The target was aldehyde-activating protein.

Target sequence: MSETITGSCLCSSVQYTINEEIKSIVNCHCNTCKKITGGAFETIAVIEEKNLEITAGENVLTTYQISENAKKHFCGTCGTPIFNLLSKYPGRCMVQVGSFDQPSLVTPAVNIFCESMLPWVKGIAELKCFEQLPTK

Starting nanobody, numbered sequentially along the chain: EVQLVESGGGVVQPGGSLRLSCVASRIDISYKTMAWYRQTPGNQRDWLATITNRGRTNYADSVKGRFTVSRDNAKNTVYLQMNSLRPEDTALYYCRDIIGDYWGQGTLVTVSS

Computed backbone of the complex, before any changes:
């Protein structure tokens, strides 16, 4: 029984469901992925486009043409990245795991573009960790 | 290359009806969320209606109750049935594959007495 994954942008205007058992979760360390997310890397679920259903916010789901071969889709109201399309992978979309309503339901399996991985990413689990904002 | 071709536009009197068609090639619309937009001179494209791959529909308030979006996946075609047309419905009408971000060239609808 496949579990249905749901997701949304920060302001909840864009909402979606993923109607497949997700088999491919990756961390991408390429420089483009860092720029499109504003993070140290991008965590994406690679799914068949036919199994991504936009359930709300079709009128605010906005596209930026990254290159001839890549598009970024995001909420035009709050800026949350939702998914990317790559022409190299027709019929598939790369959904941002950070936009899942329950991102803990998935686990990345591989790192890709490790040649561009930030040197400190490997050590982030060893940093001092506060449950919330730092205390003394 | 993906093509979306709208047709069915024309000149109609107020209160009349038209049915627009959008025929897709080089994509299979059976799993696509498709939408209709319109554009008047000097303005941005306005969203009108959406139909998901599962058949769920949504409409802008300005057309709700007068326009109906539908699909025929076997013909790779999306339709917009426009009833009770008004002069302010005069516009260039576009279909769009929302996720793929492909647009048609548009079909002109003129509502005039």
């Amino acid at each position: 029984m496949s579990e249905t994954i749901t997701g949304s942008c920060l302001c909840s205007s864009v909402q979606y469901t993923i109607n497949e058992e997700i088999k491919s979760i990756v961390n991408c360390h390429c420089n483009t992925c860092k720029k499109i997310t504003g993070g140290a890397f991008e965590t994406i679920a690679v799914i068949e486009e036919k199994n991504l259903e936009i359930t709300a916010g079709e009128n605010v789901l906005t596209t930026y043409q990254i290159s001839e071969n890549a598009k970024k889709h995001f909420c035009g109201t709050c800026g949350t990245p939702i998914f990317n399309l790559l022409s190299k992978y027709p019929g598939r979309c790369m959904v941002q795991v950070g936009s899942f309503d329950q991102p803990s339901l998935v686990t990345p399996a591989v790192n890709i573009f490790c040649e561009s991985m930030l040197p400190w990413v490997k050590g982030i689990a060893e940093l001092k960790c506060f449950e919330q904002l730092p205390t003394k | 290359e993906v093509q979306l071709v709208e047709s069915g536009g024309g000149v109609v009197q107020p209160g009349g009806s038209l049915r627009l068609s959008c025929v897709a090639s080089r994509i299979d619309i059976s799993y696509k969320t498709m939408a209709w937009y319109r554009q008047t001179p000097g303005n941005q494209r306005d969203w009108l209606a959406t139909i998901t791959n599962r058949g769920r529909t949504n409409y802008a308030d300005s057309v709700k109750g007068r326009f109906t979006v539908s699909r025929d996946n076997a013909k790779n075609t999306v339709y917009l049935q426009m009833n009770s047309l008004r002069p302010e419905d005069t516009a260039l009408y576009y279909c769009r594959d929302i996720i793929g971000d492909y647009w048609g060239q548009g079909t002109l609808v003129t509502v005039s007495s």

Nothing was measured experimentally; all structures and binding effects were computational predictions.

The first design combined T50P and N58T. Binder T50 rested against target E58, which binder N58 only grazed. The pair seemed to diminish predicted affinity. No reliable bound arrangement emerged, so contacts could not explain the loss, and the start remained the baseline.

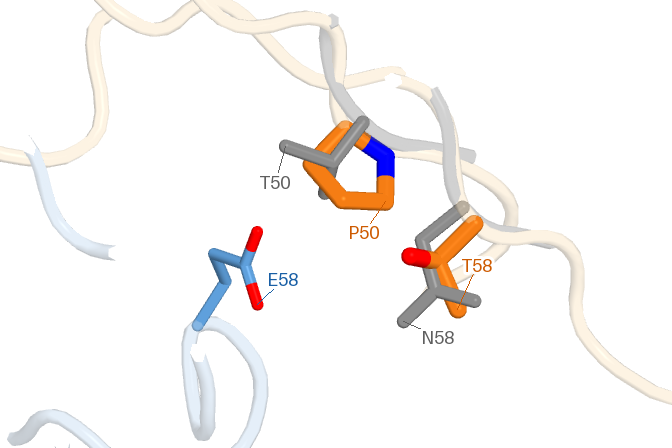
T50P and N58T overlaid on the earlier pose near target E58, with old side chains gray, new ones orange and target residues blue. In every panel, a dashed line is a polar contact in that particular model; the description keeps to bonds found in a majority of the models.

Next, T50R alone replaced the threonine lying against target E58. With this edit, modelled affinity was preserved. R50 formed a salt bridge with E58 and a hydrogen bond to the target's T55 backbone, but these brought no evident gain and the edit was set aside.

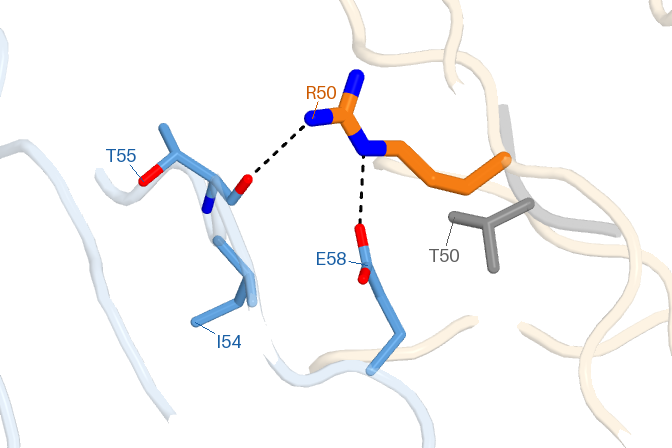
T50R with target I54, T55 and E58.

R96S and Y102E altered CDR3, where R96 brushed target L61 and T63, and Y102 brushed target K71. The pair was predicted to leave binding unchanged and was not kept. S96 had no lasting contact, E102 stayed peripheral, and binder D101 gained a salt bridge to K71.

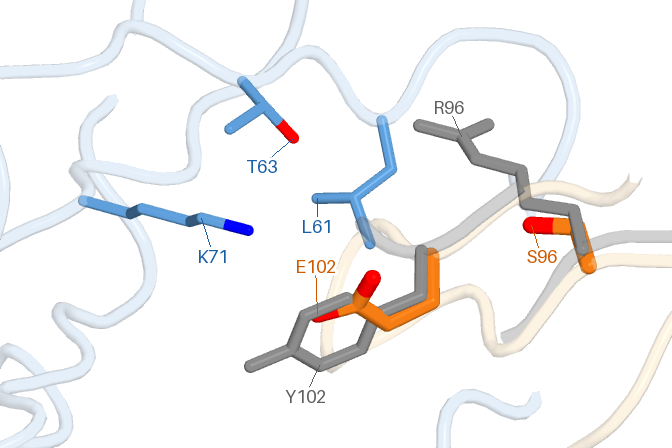
R96S and Y102E with target L61, T63 and K71.

Binder T52 lay just within reach of target E53 and I54. With T52V, engagement was expected to be preserved. Valine, similar in size and shape to threonine, settled against E53, and the baseline stood.

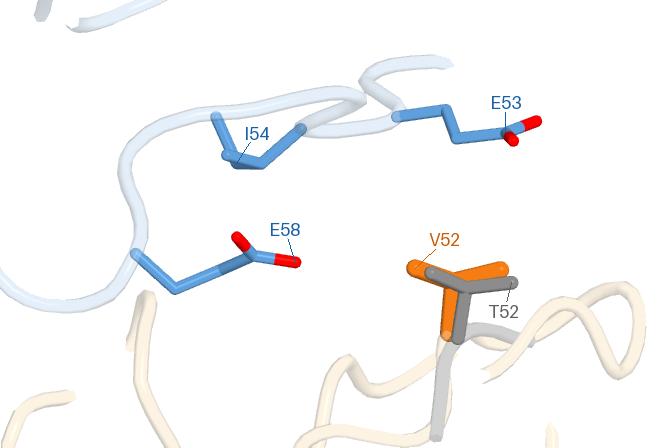
T52V with target E53, I54 and E58.

T33N changed a CDR1 residue that had no steady partner on the target. It seemed to enhance predicted affinity greatly and entered the baseline. N33 hydrogen-bonded to the backbone of target L52 and I54 and lay against E53 and I54. Its longer side chain ends in an amide that can both donate and accept hydrogen bonds, which probably suited this strand's exposed backbone. Binder N53 and R96 also gained bonds to the backbone of target L52 and E58, respectively, while binder I99 lost one to target H73.

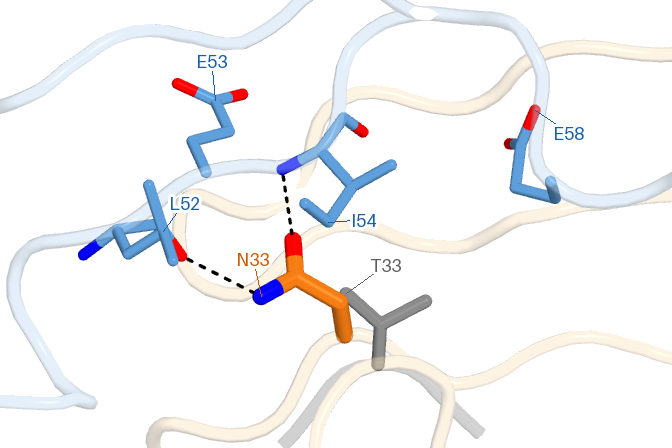
T33N with target L52, E53, I54 and E58.

S30R changed another CDR1 residue without a stable target contact. Computed affinity held level. The arginine found no partner either and was not retained.

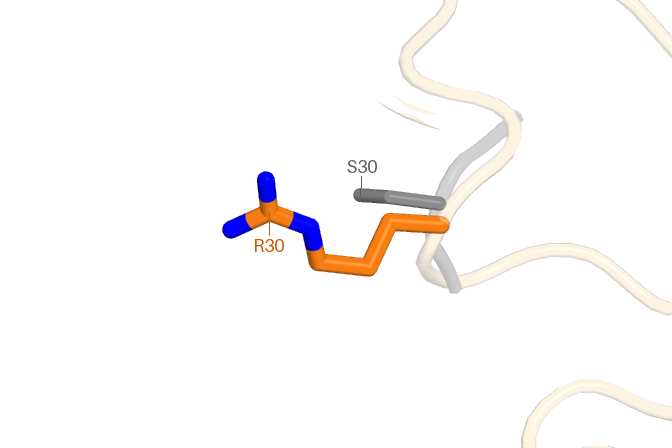
S30R, with no target residue near enough to draw.

T50R was tried again on the N33 baseline, where T50 touched and hydrogen-bonded to target E58. It was predicted to strengthen binding and was carried forward. R50 paired with E58's negative charge and lay along target T55, bonding to its backbone. Binder W47 gained a hydrogen bond to E58, while binder Y37 lost one. Since the same edit had been neutral earlier, N33 may have seated the binder so that the arginine could contribute.

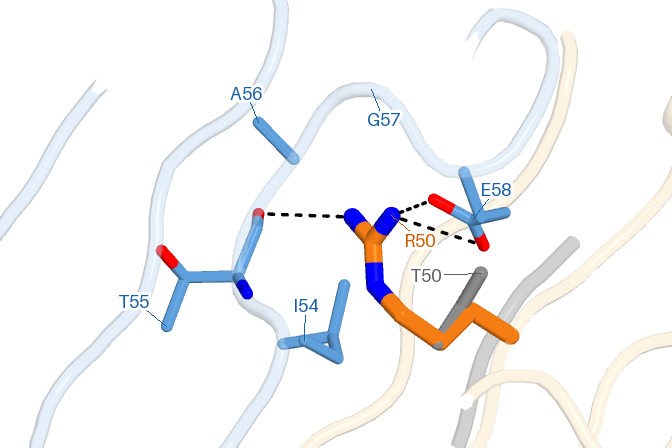
T50R beside target I54 through E58.

I99N replaced an isoleucine nestled among target E49, L52, I54, F83 and L85. With this edit, engagement was expected to be impaired. N99 hydrogen-bonded to E49 but gave up the packing. A polar amide probably fitted this largely hydrophobic patch poorly, and I99 stayed.

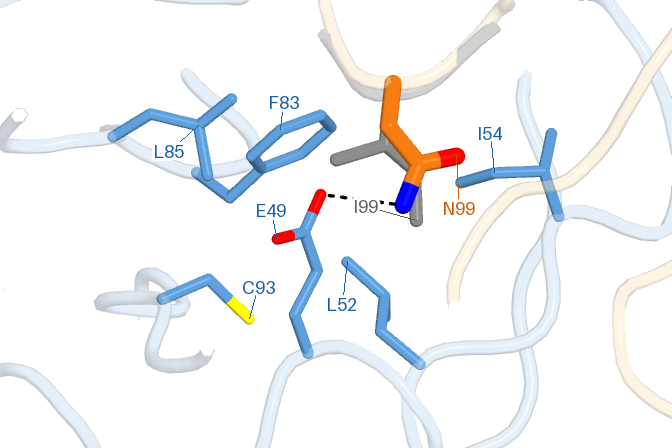
I99N with target E49, L52, I54, F83, L85 and C93.

T52S and R96K came together. Binder T52 now hydrogen-bonded to target E53, and binder R96 to the backbone of target E58 and L61. The pair seemed to lower modelled affinity and was dropped. S52 kept the E53 contacts, whereas K96 made no steady ones and binder I98 lost touch with target I54. Lysine may have failed to replace arginine's branched array of donors, although neither edit was isolated.

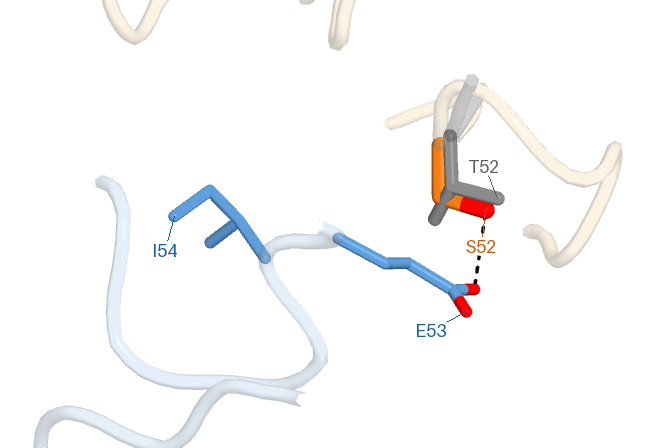
T52S with target E53 and I54.

R50T and I98P replaced the arginine spanning target T55 and E58 and the isoleucine against target I54 and E58. Where both were made, predicted affinity fell steeply, and the binder could not be placed reliably. Only I98P distinguished this design from the earlier N33 baseline, suggesting that proline's rigid ring disturbed CDR3, on top of the cost of losing R50.

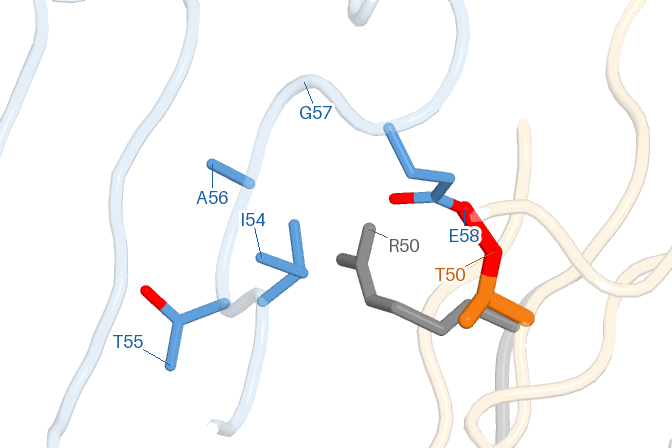
R50T beside target I54 through E58.

N33S shortened the residue bonded to the backbone of target L52 and I54. It was predicted to weaken binding greatly. S33 made no lasting contact, and binder T52 and N53 lost hydrogen bonds to target E53 and L52, respectively. Like the original threonine, serine was probably too short to bridge the strand.

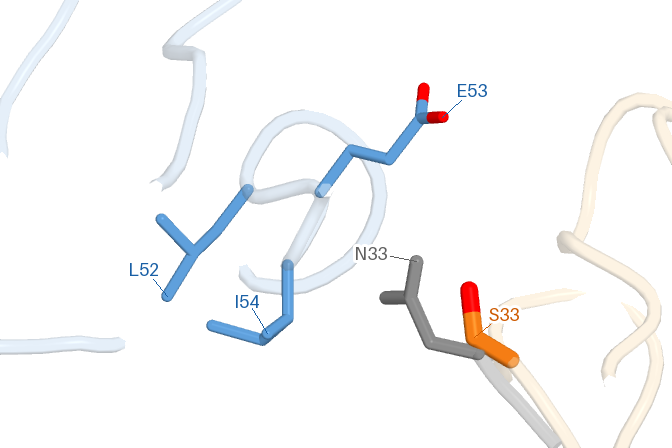
N33S with target L52, E53 and I54.

I98Y put an aromatic ring where isoleucine met target I54 and E58. With it, engagement was expected to be severely impaired. Y98 touched the same residues, but binder N33 lost its hydrogen bond and packing with I54. The ring's bulk may have pushed that neighbouring contact apart.

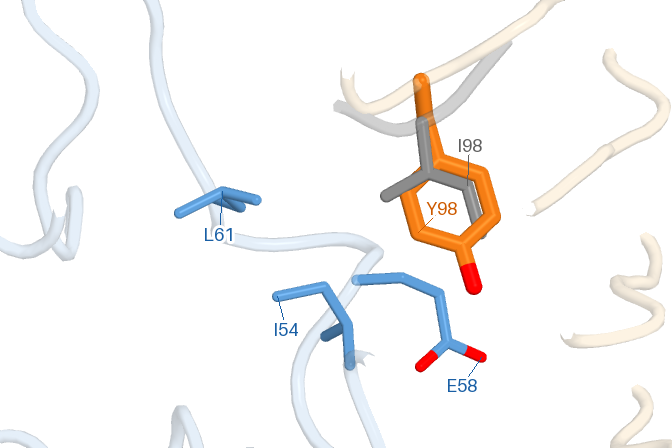
I98Y with target I54, E58 and L61.

R54K exchanged basic residues at a site touching target N19 and E53. It seemed to leave computed affinity intact. Lysine kept both contacts, suggesting that either long, positive side chain would serve. The baseline retained R54.

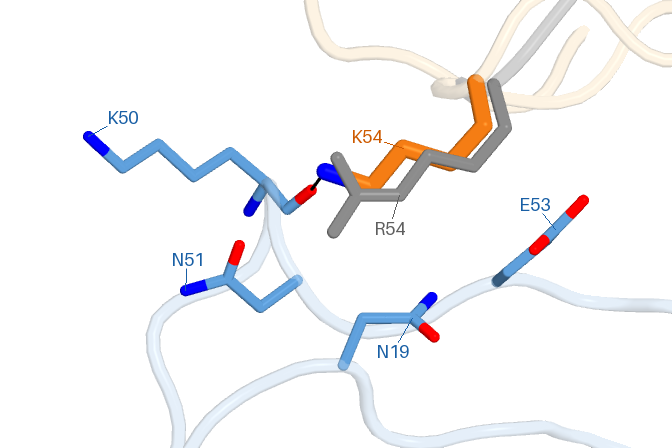
R54K with target N19, K50, N51 and E53.

T52Y enlarged the residue that touched and hydrogen-bonded to target E53. With this edit, modelled affinity dropped sharply. No dependable complex was available to inspect, but valine's earlier tolerance suggested that tyrosine was too large for the space.

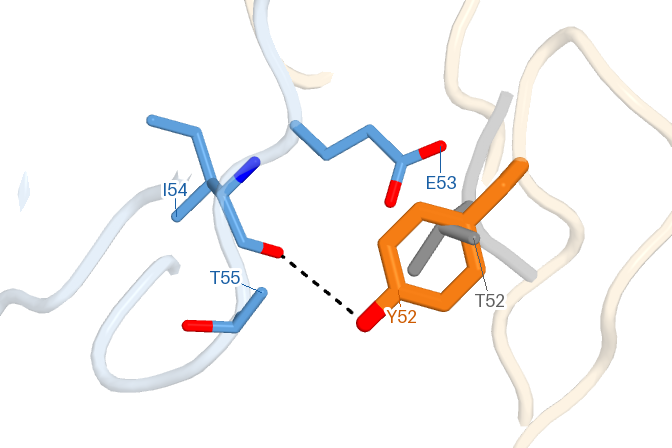
T52Y with target E53, I54 and T55.

Y31L and G100Q followed. Binder Y31 leaned on target K50, and binder G100 made a backbone hydrogen bond to target K71. The pair was predicted to strengthen binding and joined the baseline. Both contacts survived, and Q100 added a hydrogen bond to target E49, although binder K32 stopped packing against that residue. The added bond was a plausible contributor, but the two edits were never separated.

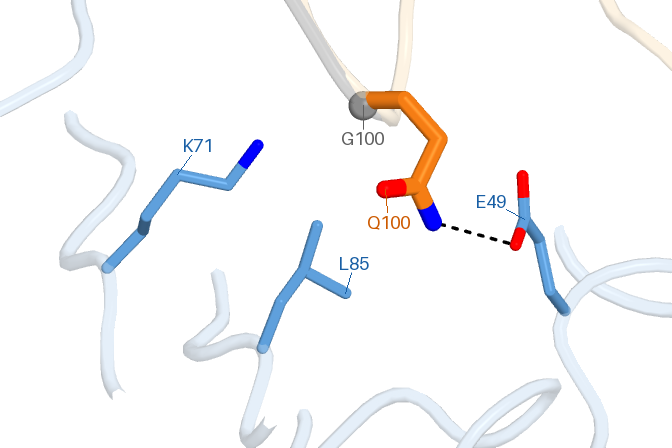
G100Q with target E49, K71 and L85.

N33Q and N53G changed two asparagines bonded to the target backbone, N33 at L52 and I54, and N53 at K50 and L52. With both edits, engagement was expected to be greatly impaired. Q33 kept the I54 bond but lost the one to L52, and G53 had no stable contact. Binder T52 lost its bond to target E53, and binder R54 came away from target N19 and E53. The network along the strand appeared to loosen, though each edit's share was unresolved.

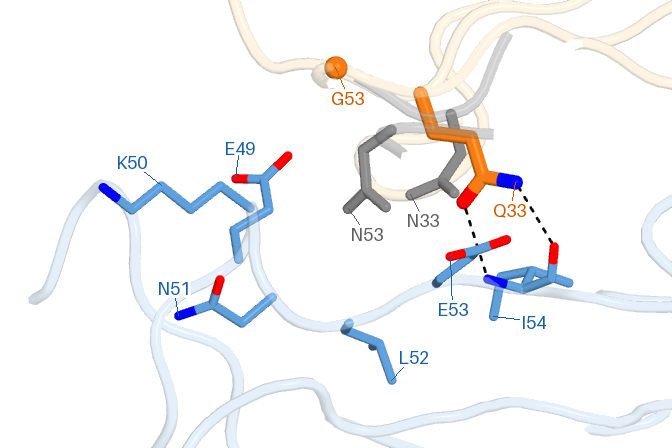
N33Q and N53G beside target E49 through I54.

I98F replaced the isoleucine against target I54 and E58 with phenylalanine. It seemed to diminish predicted affinity greatly. F98 retained both partners, but binder N33 lost packing with I54, as did binder N53 with target E53. Since tyrosine had fared similarly, ring bulk was a likelier cause than tyrosine's hydroxyl.

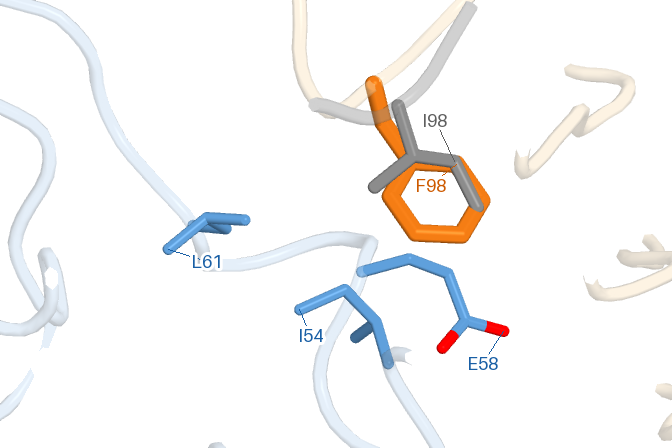
I98F with target I54, E58 and L61.

The best design carried Y31L, T33N, T50R and G100Q. It was predicted to bind far better than the start, with a confidently modelled interface.

Final sequence: EVQLVESGGGVVQPGGSLRLSCVASRIDISLKNMAWYRQTPGNQRDWLARITNRGRTNYADSVKGRFTVSRDNAKNTVYLQMNSLRPEDTALYYCRDIIQDYWGQGTLVTVSS

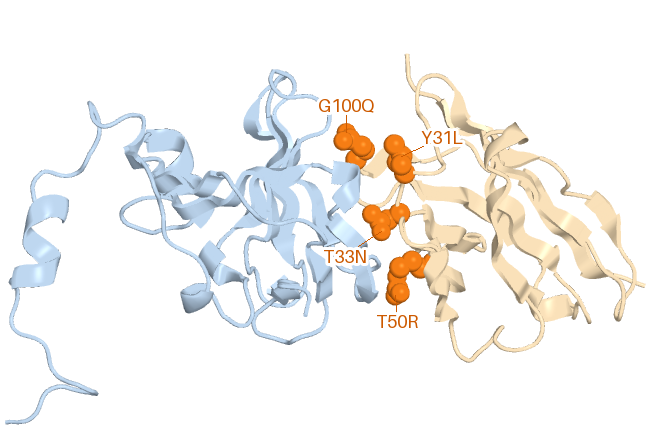
The final complex, with the target pale blue, the binder pale orange and side chains differing from the start as orange spheres.

Overall, the predictions favored a binder that hydrogen-bonded to the target backbone from K50 through T55. Asparagine at binder position 33 gave the largest gain, with binder N53 bonding alongside it. Once N33 was present, arginine was preferred at position 50, where it reached both target T55 and E58. In CDR3, the models favored isoleucine at 98, a hydrophobic side chain at 99 against target L52, I54, F83 and L85, and probably arginine at 96. Binder L31 and Q100 were supported only as a pair, while position 54 accepted either arginine or lysine.

The predictions disfavored short hydroxyl side chains at binder position 33, tyrosine at 52, aromatic rings or proline at 98, and asparagine at 99. Keeping a residue's own contacts was not enough when its neighbours lost their hold on the target strand.